Substitutions in a minibinder against a cyanobacterial flavodoxin-like protein

Target, a flavodoxin-like fold domain-containing protein from Cyanophyceae: MSQILHIDSSYSGSNSASRLLSVKFINAWKERHPEDLIIYRDLAKQPVQYINSTWVKAMDLLPEEYNPLQQEAMKESEMVLEEFLSVDRYVFAVPMYGFNVPAVFKAYIEHLIRPGRTYTIDETGLHGLVKEGKKMLVITSRGADYSPNSQKS

Starting binder, 67 residues: MSRPTPAERARLLALLQRVLGSDEPDEVDDDDPEVASYGPVTIYVFDLGGDNDDVDRIDRRLEELAA

Here is the predicted structure of the unmutated complex.
Amino acid sequence: MSQILHIDSSYSGSNSASRLLSVKFINAWKERHPEDLIIYRDLAKQPVQYINSTWVKAMDLLPEEYNPLQQEAMKESEMVLEEFLSVDRYVFAVPMYGFNVPAVFKAYIEHLIRPGRTYTIDETGLHGLVKEGKKMLVITSRGADYSPNSQKS
Amino acid sequence: MSRPTPAERARLLALLQRVLGSDEPDEVDDDDPEVASYGPVTIYVFDLGGDNDDVDRIDRRLEELAA
Repeated sequence: MSQILHIDSSYSGSNSASRLLSVKFINAWKERHPEDLIIYRDLAKQPVQYINSTWVKAMDLLPEEYNPLQQEAMKESEMVLEEFLSVDRYVFAVPMYGFNVPAVFKAYIEHLIRPGRTYTIDETGLHGLVKEGKKMLVITSRGADYSPNSQKS
Repeated sequence: MSRPTPAERARLLALLQRVLGSDEPDEVDDDDPEVASYGPVTIYVFDLGGDNDDVDRIDRRLEELAA
């Protein structure tokens, strides 16, 4: 039994190509692996809080040093990080808007850029700390700029 | 619909690299450039395009993700 984190970041709801394909993929996965648990998060419907100055200041402190505002800011951030770290596989649906990833997806990822938790830096460079053997499927599309009549630039 | 441009894909991958603690992919599959390893995580990218309706790509990704 494994756990899969399914992230949808489309603003278009049911009409998003990346959302529809990710749902098709997840349904096919459940047919083949009925014992696996799917954890679903729709970042457009329930976006995470943006990191802010309270969050940034808390990163310099031990949790026992947090004031009440820092405790609240770090609560959601820690839940997001623990969810990301806890699963075996990822299926991310990431449509492109305005030549970039959705803002809600970037906000989610910023909670995951965590020194000592997801990466570390030493004299030899940058090193990942995420558990070995994890696999991630990323499904991308051109969202808001897509047109049936568009020509390649 | 059309596939994301190489620049759009690169921006997505750069963001994931920051999470995974890797500046460049450790390994790229010569037979499938949409597969790369970033530190301890293997990433498969499934771009959507106008003619990109290959059912075999879905089945392949299911097998690769399950492995």

The site had three parts. The binder's first helix lay against a largely nonpolar patch including target M96, V101, F105 and I109. Its second strand paired with the target backbone from K134 to T140, and its second helix rested on the target helix bearing L21, F25 and W29. All structures and binding effects here were computed, and none was measured. Each mutant was made from, and compared with, the best design so far, called the template. Substitutions always refer to the binder.

R3E/L12M was predicted to destabilize the complex. Position 3, in the N-terminal loop, only grazed target R142 with either charge. In the first helix, methionine kept the contacts of L12 with target M96, V101 and V138 but lost V94, F105 and T140. Branched leucine may have filled this patch better, though the substitutions were not separated.

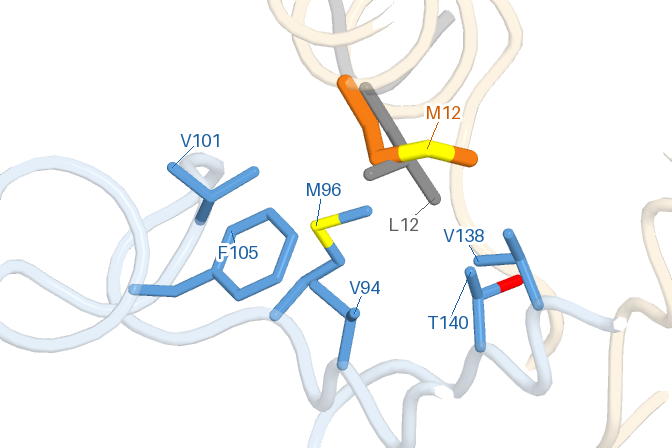
L12M near target V94, M96, V101 and F105, with the old side chain gray, the new one orange and target residues blue. Throughout, dashed lines are the polar contacts of just the one model drawn; the description keeps to bonds found in a majority of the models.

P40L/A66V also lowered the predicted stability. Leucine in the loop before the second strand retained target E132 but gave up V130, K131 and a backbone hydrogen bond to G133. At the end of the second helix, valine extended the packing from target W29 to F25, A28 and R32, without a net benefit for the pair.

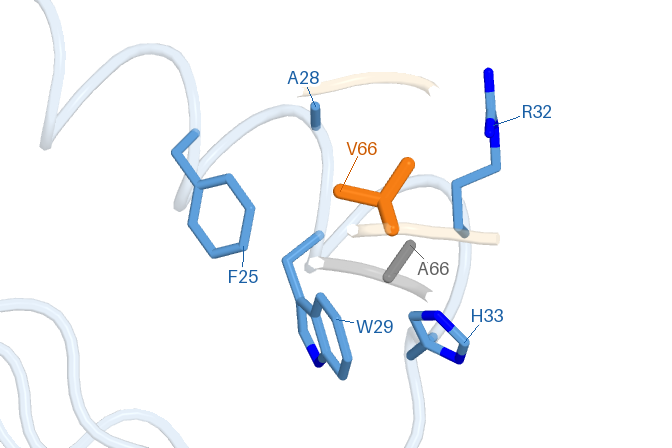
A66V with target F25, A28, W29, R32 and H33, the old binder overlaid on the new pose.

With L20H/D47A, the modelled complex was less stable. Histidine, closing the first helix, traded leucine's packing on target V130 for a backbone hydrogen bond to G128. Alanine in the second strand could not make the hydrogen bond that D47 had formed with target T140. Either loss could have mattered.

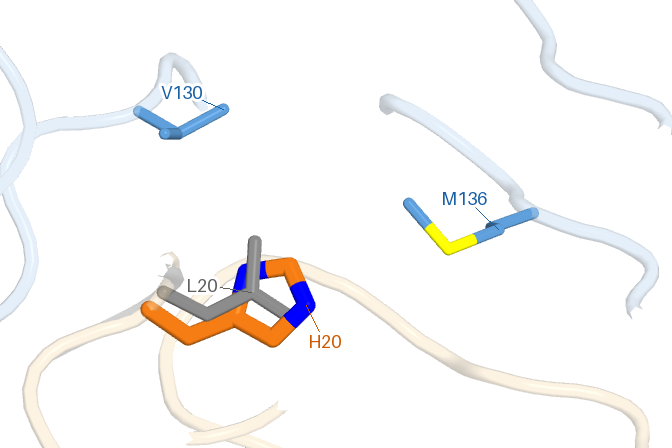
L20H beside target V130 and M136.

E8L/R61I was predicted to destabilize the complex, and its placement was too uncertain for new contacts to be read. E8, in the first helix, had packed on target M96 and F99 and formed a salt bridge with R142, which leucine cannot do. R61, in the second helix, had rested on target L137.

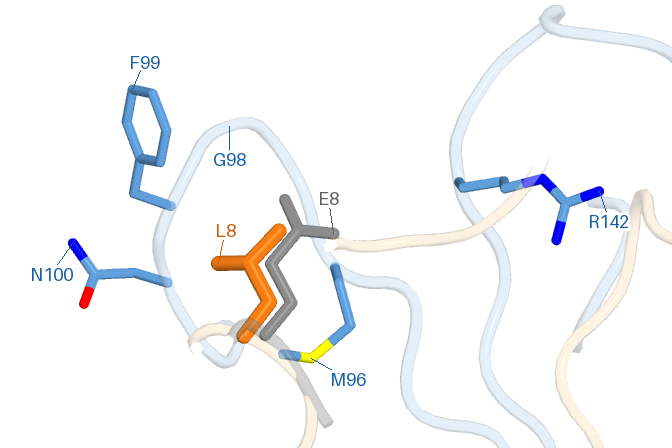
E8L among target M96, F99, N100 and R142.

A36V/D59E was predicted to stabilize the complex and became the template. Position 36, in the first strand, had no consistent target contact before or after. In the second helix, D59 had paired with target R32, whereas the longer glutamate paired with K24 and packed on L21. Binder D23 also picked up target L126. Glutamate's reach plausibly helped, but a contribution from valine could not be excluded.

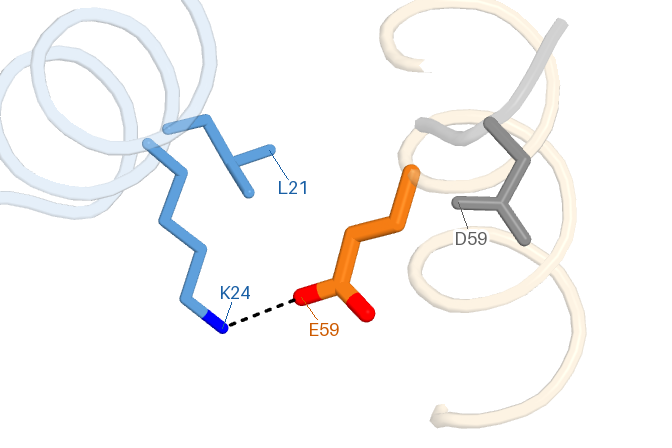
D59E with target L21 and K24, the old binder overlaid on the new pose.

L48F/E59P reduced the computed stability. Just beyond the second strand, phenylalanine kept its backbone hydrogen bond to target T140 but lost leucine's packing on S18, I139 and T140, suggesting that the ring fitted poorly. Proline still touched target L21 but removed the K24 salt bridge, and it can also distort a helix.

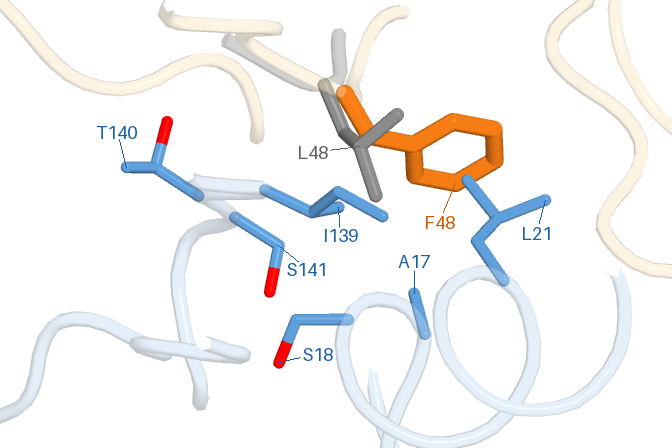
L48F among target A17, S18, L21, I139, T140 and S141.

For T42S/A66K, the prediction was a strong destabilization. Serine in the second strand kept the backbone pairing with target M136 but not K134. In the template, A66 packed on target F25, A28 and W29 and hydrogen bonded through its backbone to H33; lysine retained only F25 and W29. A long cation may have suited this nonpolar spot near target R32 poorly, and serine favors strands less than threonine does.

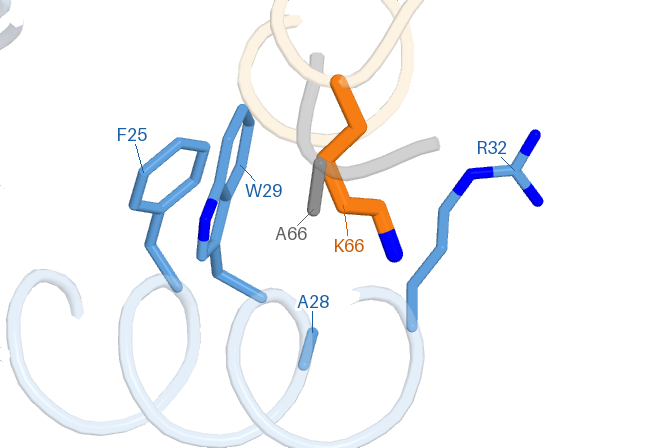
A66K beside target F25, A28, W29 and R32.

V55L was predicted to stabilize the complex and was carried forward. Valine in the second helix had made no lasting target contact, while leucine just reached target L21, on which binder L62 now packed as well. The added length probably improved the nonpolar cover of L21, although the direct contact was light.

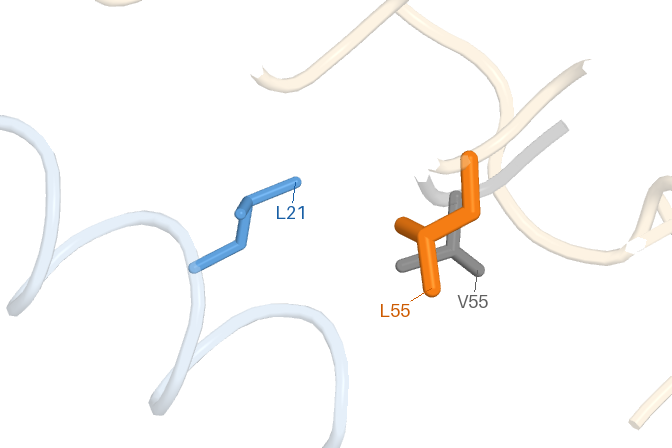
V55L next to target L21.

L12Y sharply destabilized the modelled complex. Tyrosine kept target M96 but exchanged V94, V101 and F105 for V138 and T140. Like methionine earlier, it lost V94 and F105, and here no second substitution clouded the result. The patch seemed to prefer compact leucine to a large ring with a polar tip.

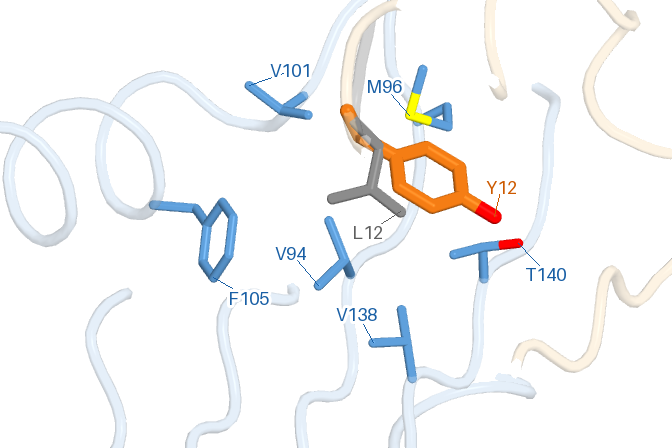
L12Y among target V94, M96, V101, F105, V138 and T140.

G21S was computed to be destabilizing. In the loop after the first helix, serine kept the backbone hydrogen bond to target G128 and added packing on Y119 and L126, while binder D23 lost L126. The side chain may have crowded the loop or restricted a conformation available to glycine.

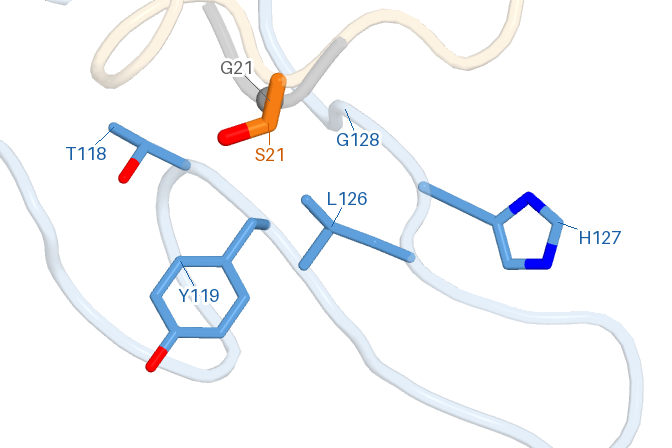
G21S beside target T118, Y119, L126, H127 and G128.

S22W/L62A brought a large drop in predicted stability. Tryptophan in that same loop only brushed target L126 and G128, adding little over serine. In the second helix, L62 had spanned target L21, F25 and L137, while alanine reached only F25. An emptied space between the target's helix and strand was the likelier cause, though it was not tested alone.

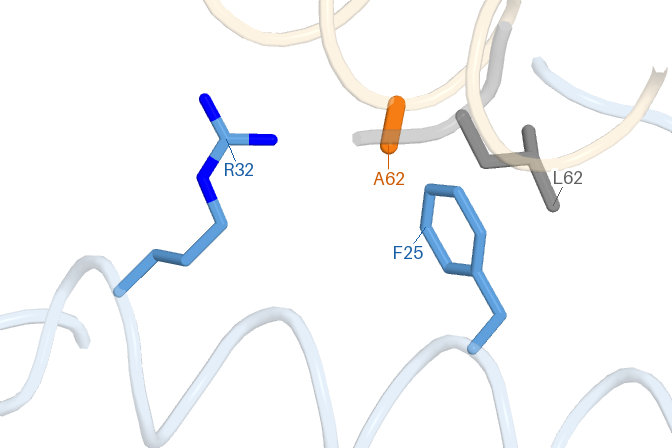
L62A with target F25 and R32, the old binder overlaid on the new pose.

Y38I/T42E was predicted to stabilize the complex and became the next template. Neither residue at position 38, in the first strand, held a target contact. Glutamate at 42 kept the backbone bond to target M136 and gained a salt bridge with K135. It lost the K134 bond just as serine had, so that loss alone seemed tolerable. The charge pair offered a plausible explanation, but isoleucine may also have steadied the binder's sheet.

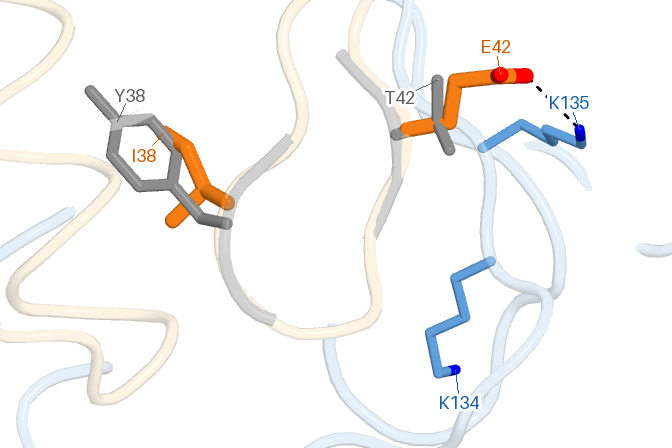
T42E and Y38I, with target K134 and K135.

P40S left the predicted stability essentially unchanged, and the template kept proline. Serine preserved the contact with target E132 and added a hydrogen bond to the backbone of V130. That bond may only have offset the loss of proline's rigidity.

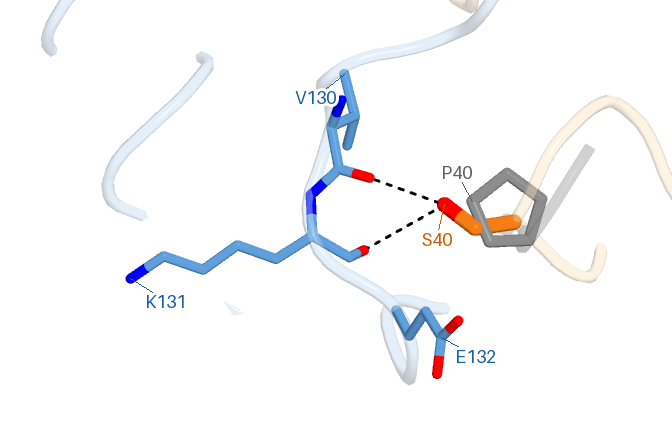
P40S near target V130, K131 and E132.

V19F/F46N was predicted to destabilize the complex severely. In the first helix, phenylalanine met the same target residues as valine, F84, I109 and L112, so its bulk found no new partner. In the second strand, asparagine lost the packing on target L137 and the backbone bond to V138, and the salt bridge from binder E42 disappeared too. Weakened strand pairing was a likely cause, perhaps together with crowding at 19.

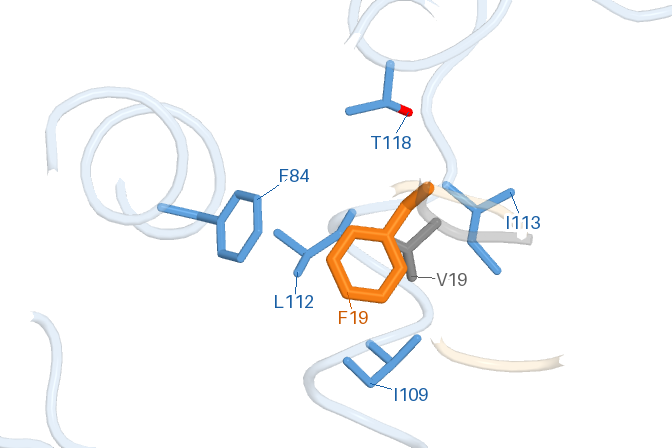
V19F among target F84, I109, L112, I113 and T118.

Computed stability fell with E8A/L55Y. Alanine kept target F99 but lost M96 and the R142 salt bridge, and binder M1 and P4 shed contacts too. Tyrosine packed on target L21 as leucine did in the template, so the visible damage centered on position 8.

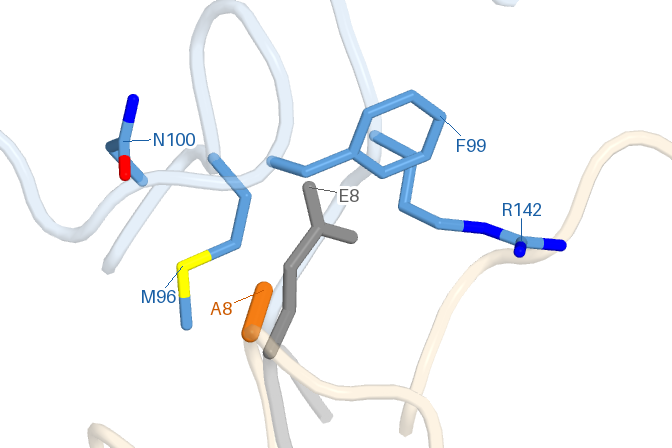
E8A near target M96, F99, N100 and R142.

R3D was predicted to be destabilizing. Arginine had only skimmed target R142, and aspartate made no stable contact despite the complementary charge. Binder M1 lost target A17, and P4 lost M96 and T140. The effect was probably indirect, through a shift of the N-terminal loop.

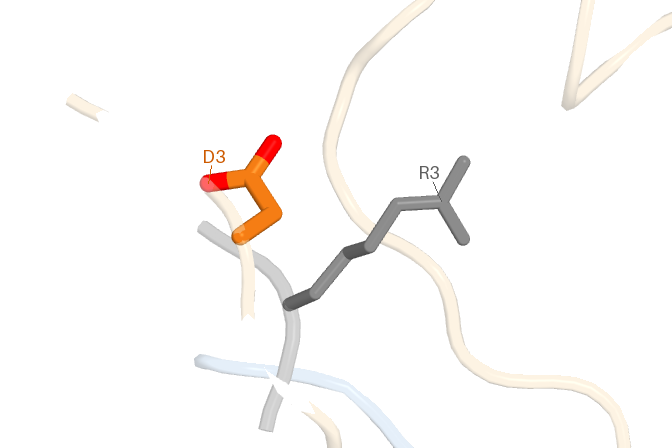
R3D, with the old binder overlaid on the new pose and no target residue close enough to draw.

E8T likewise destabilized the modelled complex. Threonine preserved the packing on target M96 and F99 but not the R142 salt bridge, and binder M1 and P4 again lost contacts. This single substitution suggested that glutamate's charge and reach mattered, consistent with the leucine and alanine mutants.

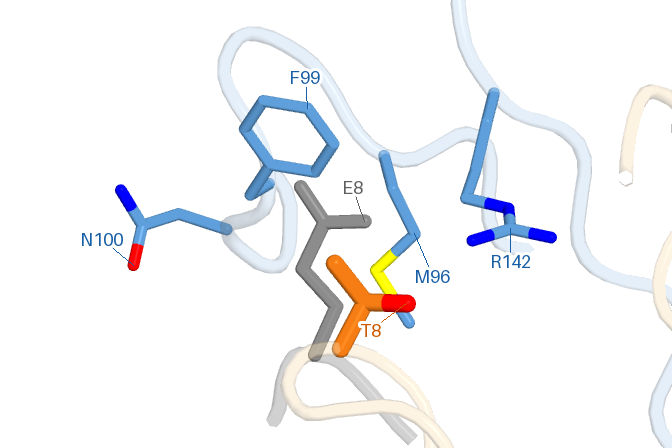
E8T near target M96, F99, N100 and R142.

Y44E/I58Q was predicted to cause a major destabilization. Glutamate in the second strand kept tyrosine's backbone bonds to target M136 and V138 and its contact with L137. Glutamine in the second helix lost only a faint touch on target L21. These contacts did not explain the size of the effect; polar groups replacing hydrophobic ones may have disturbed the binder's own packing.

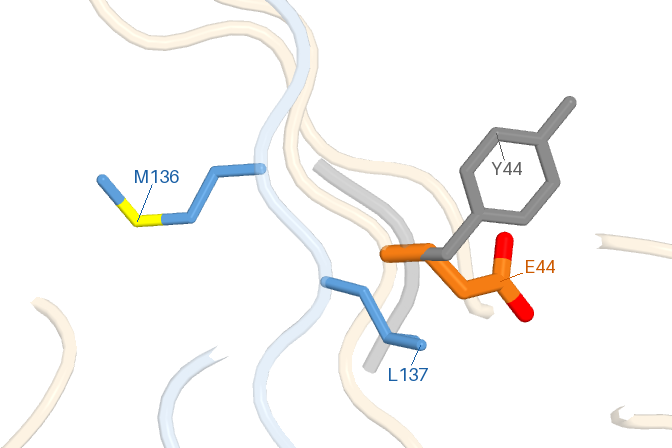
Y44E beside target M136 and L137.

The best design overall was the template carrying A36V/Y38I/T42E/V55L/D59E. It was predicted to form a much more stable complex than the starting binder, with a confidently modelled interface.

Final sequence: MSRPTPAERARLLALLQRVLGSDEPDEVDDDDPEVVSIGPVEIYVFDLGGDNDDLDRIERRLEELAA

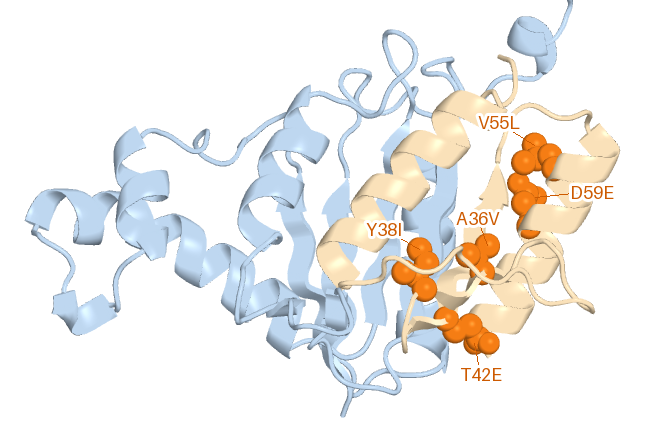
The final complex, with the target pale blue, the binder pale orange and the side chains that differ from the start as orange spheres.

Overall, the predictions favored a binder strand paired with target M136, V138 and T140, with aromatic Y44 and F46 over target L137, D47 hydrogen bonded to T140, and leucine at 48. They favored aliphatic side chains in the first helix, notably L12 against target M96, V101 and F105, alongside V19 and L20. In the second helix, they favored leucines at 55 and 62 over target L21, and a small alanine at 66. Glutamates at binder 8, 42 and 59 matched target R142, K135 and K24, with the clearest evidence at 8.

The predictions argued against tyrosine at binder 12, losing the glutamate at 8, an acid at 3, and replacing glycine at 21 with serine. Less directly, since these came in pairs, they disfavored rings at 19 and 48, polar residues at 44, 46 and 58, proline at 59, a shortened side chain at 62 and lysine at 66.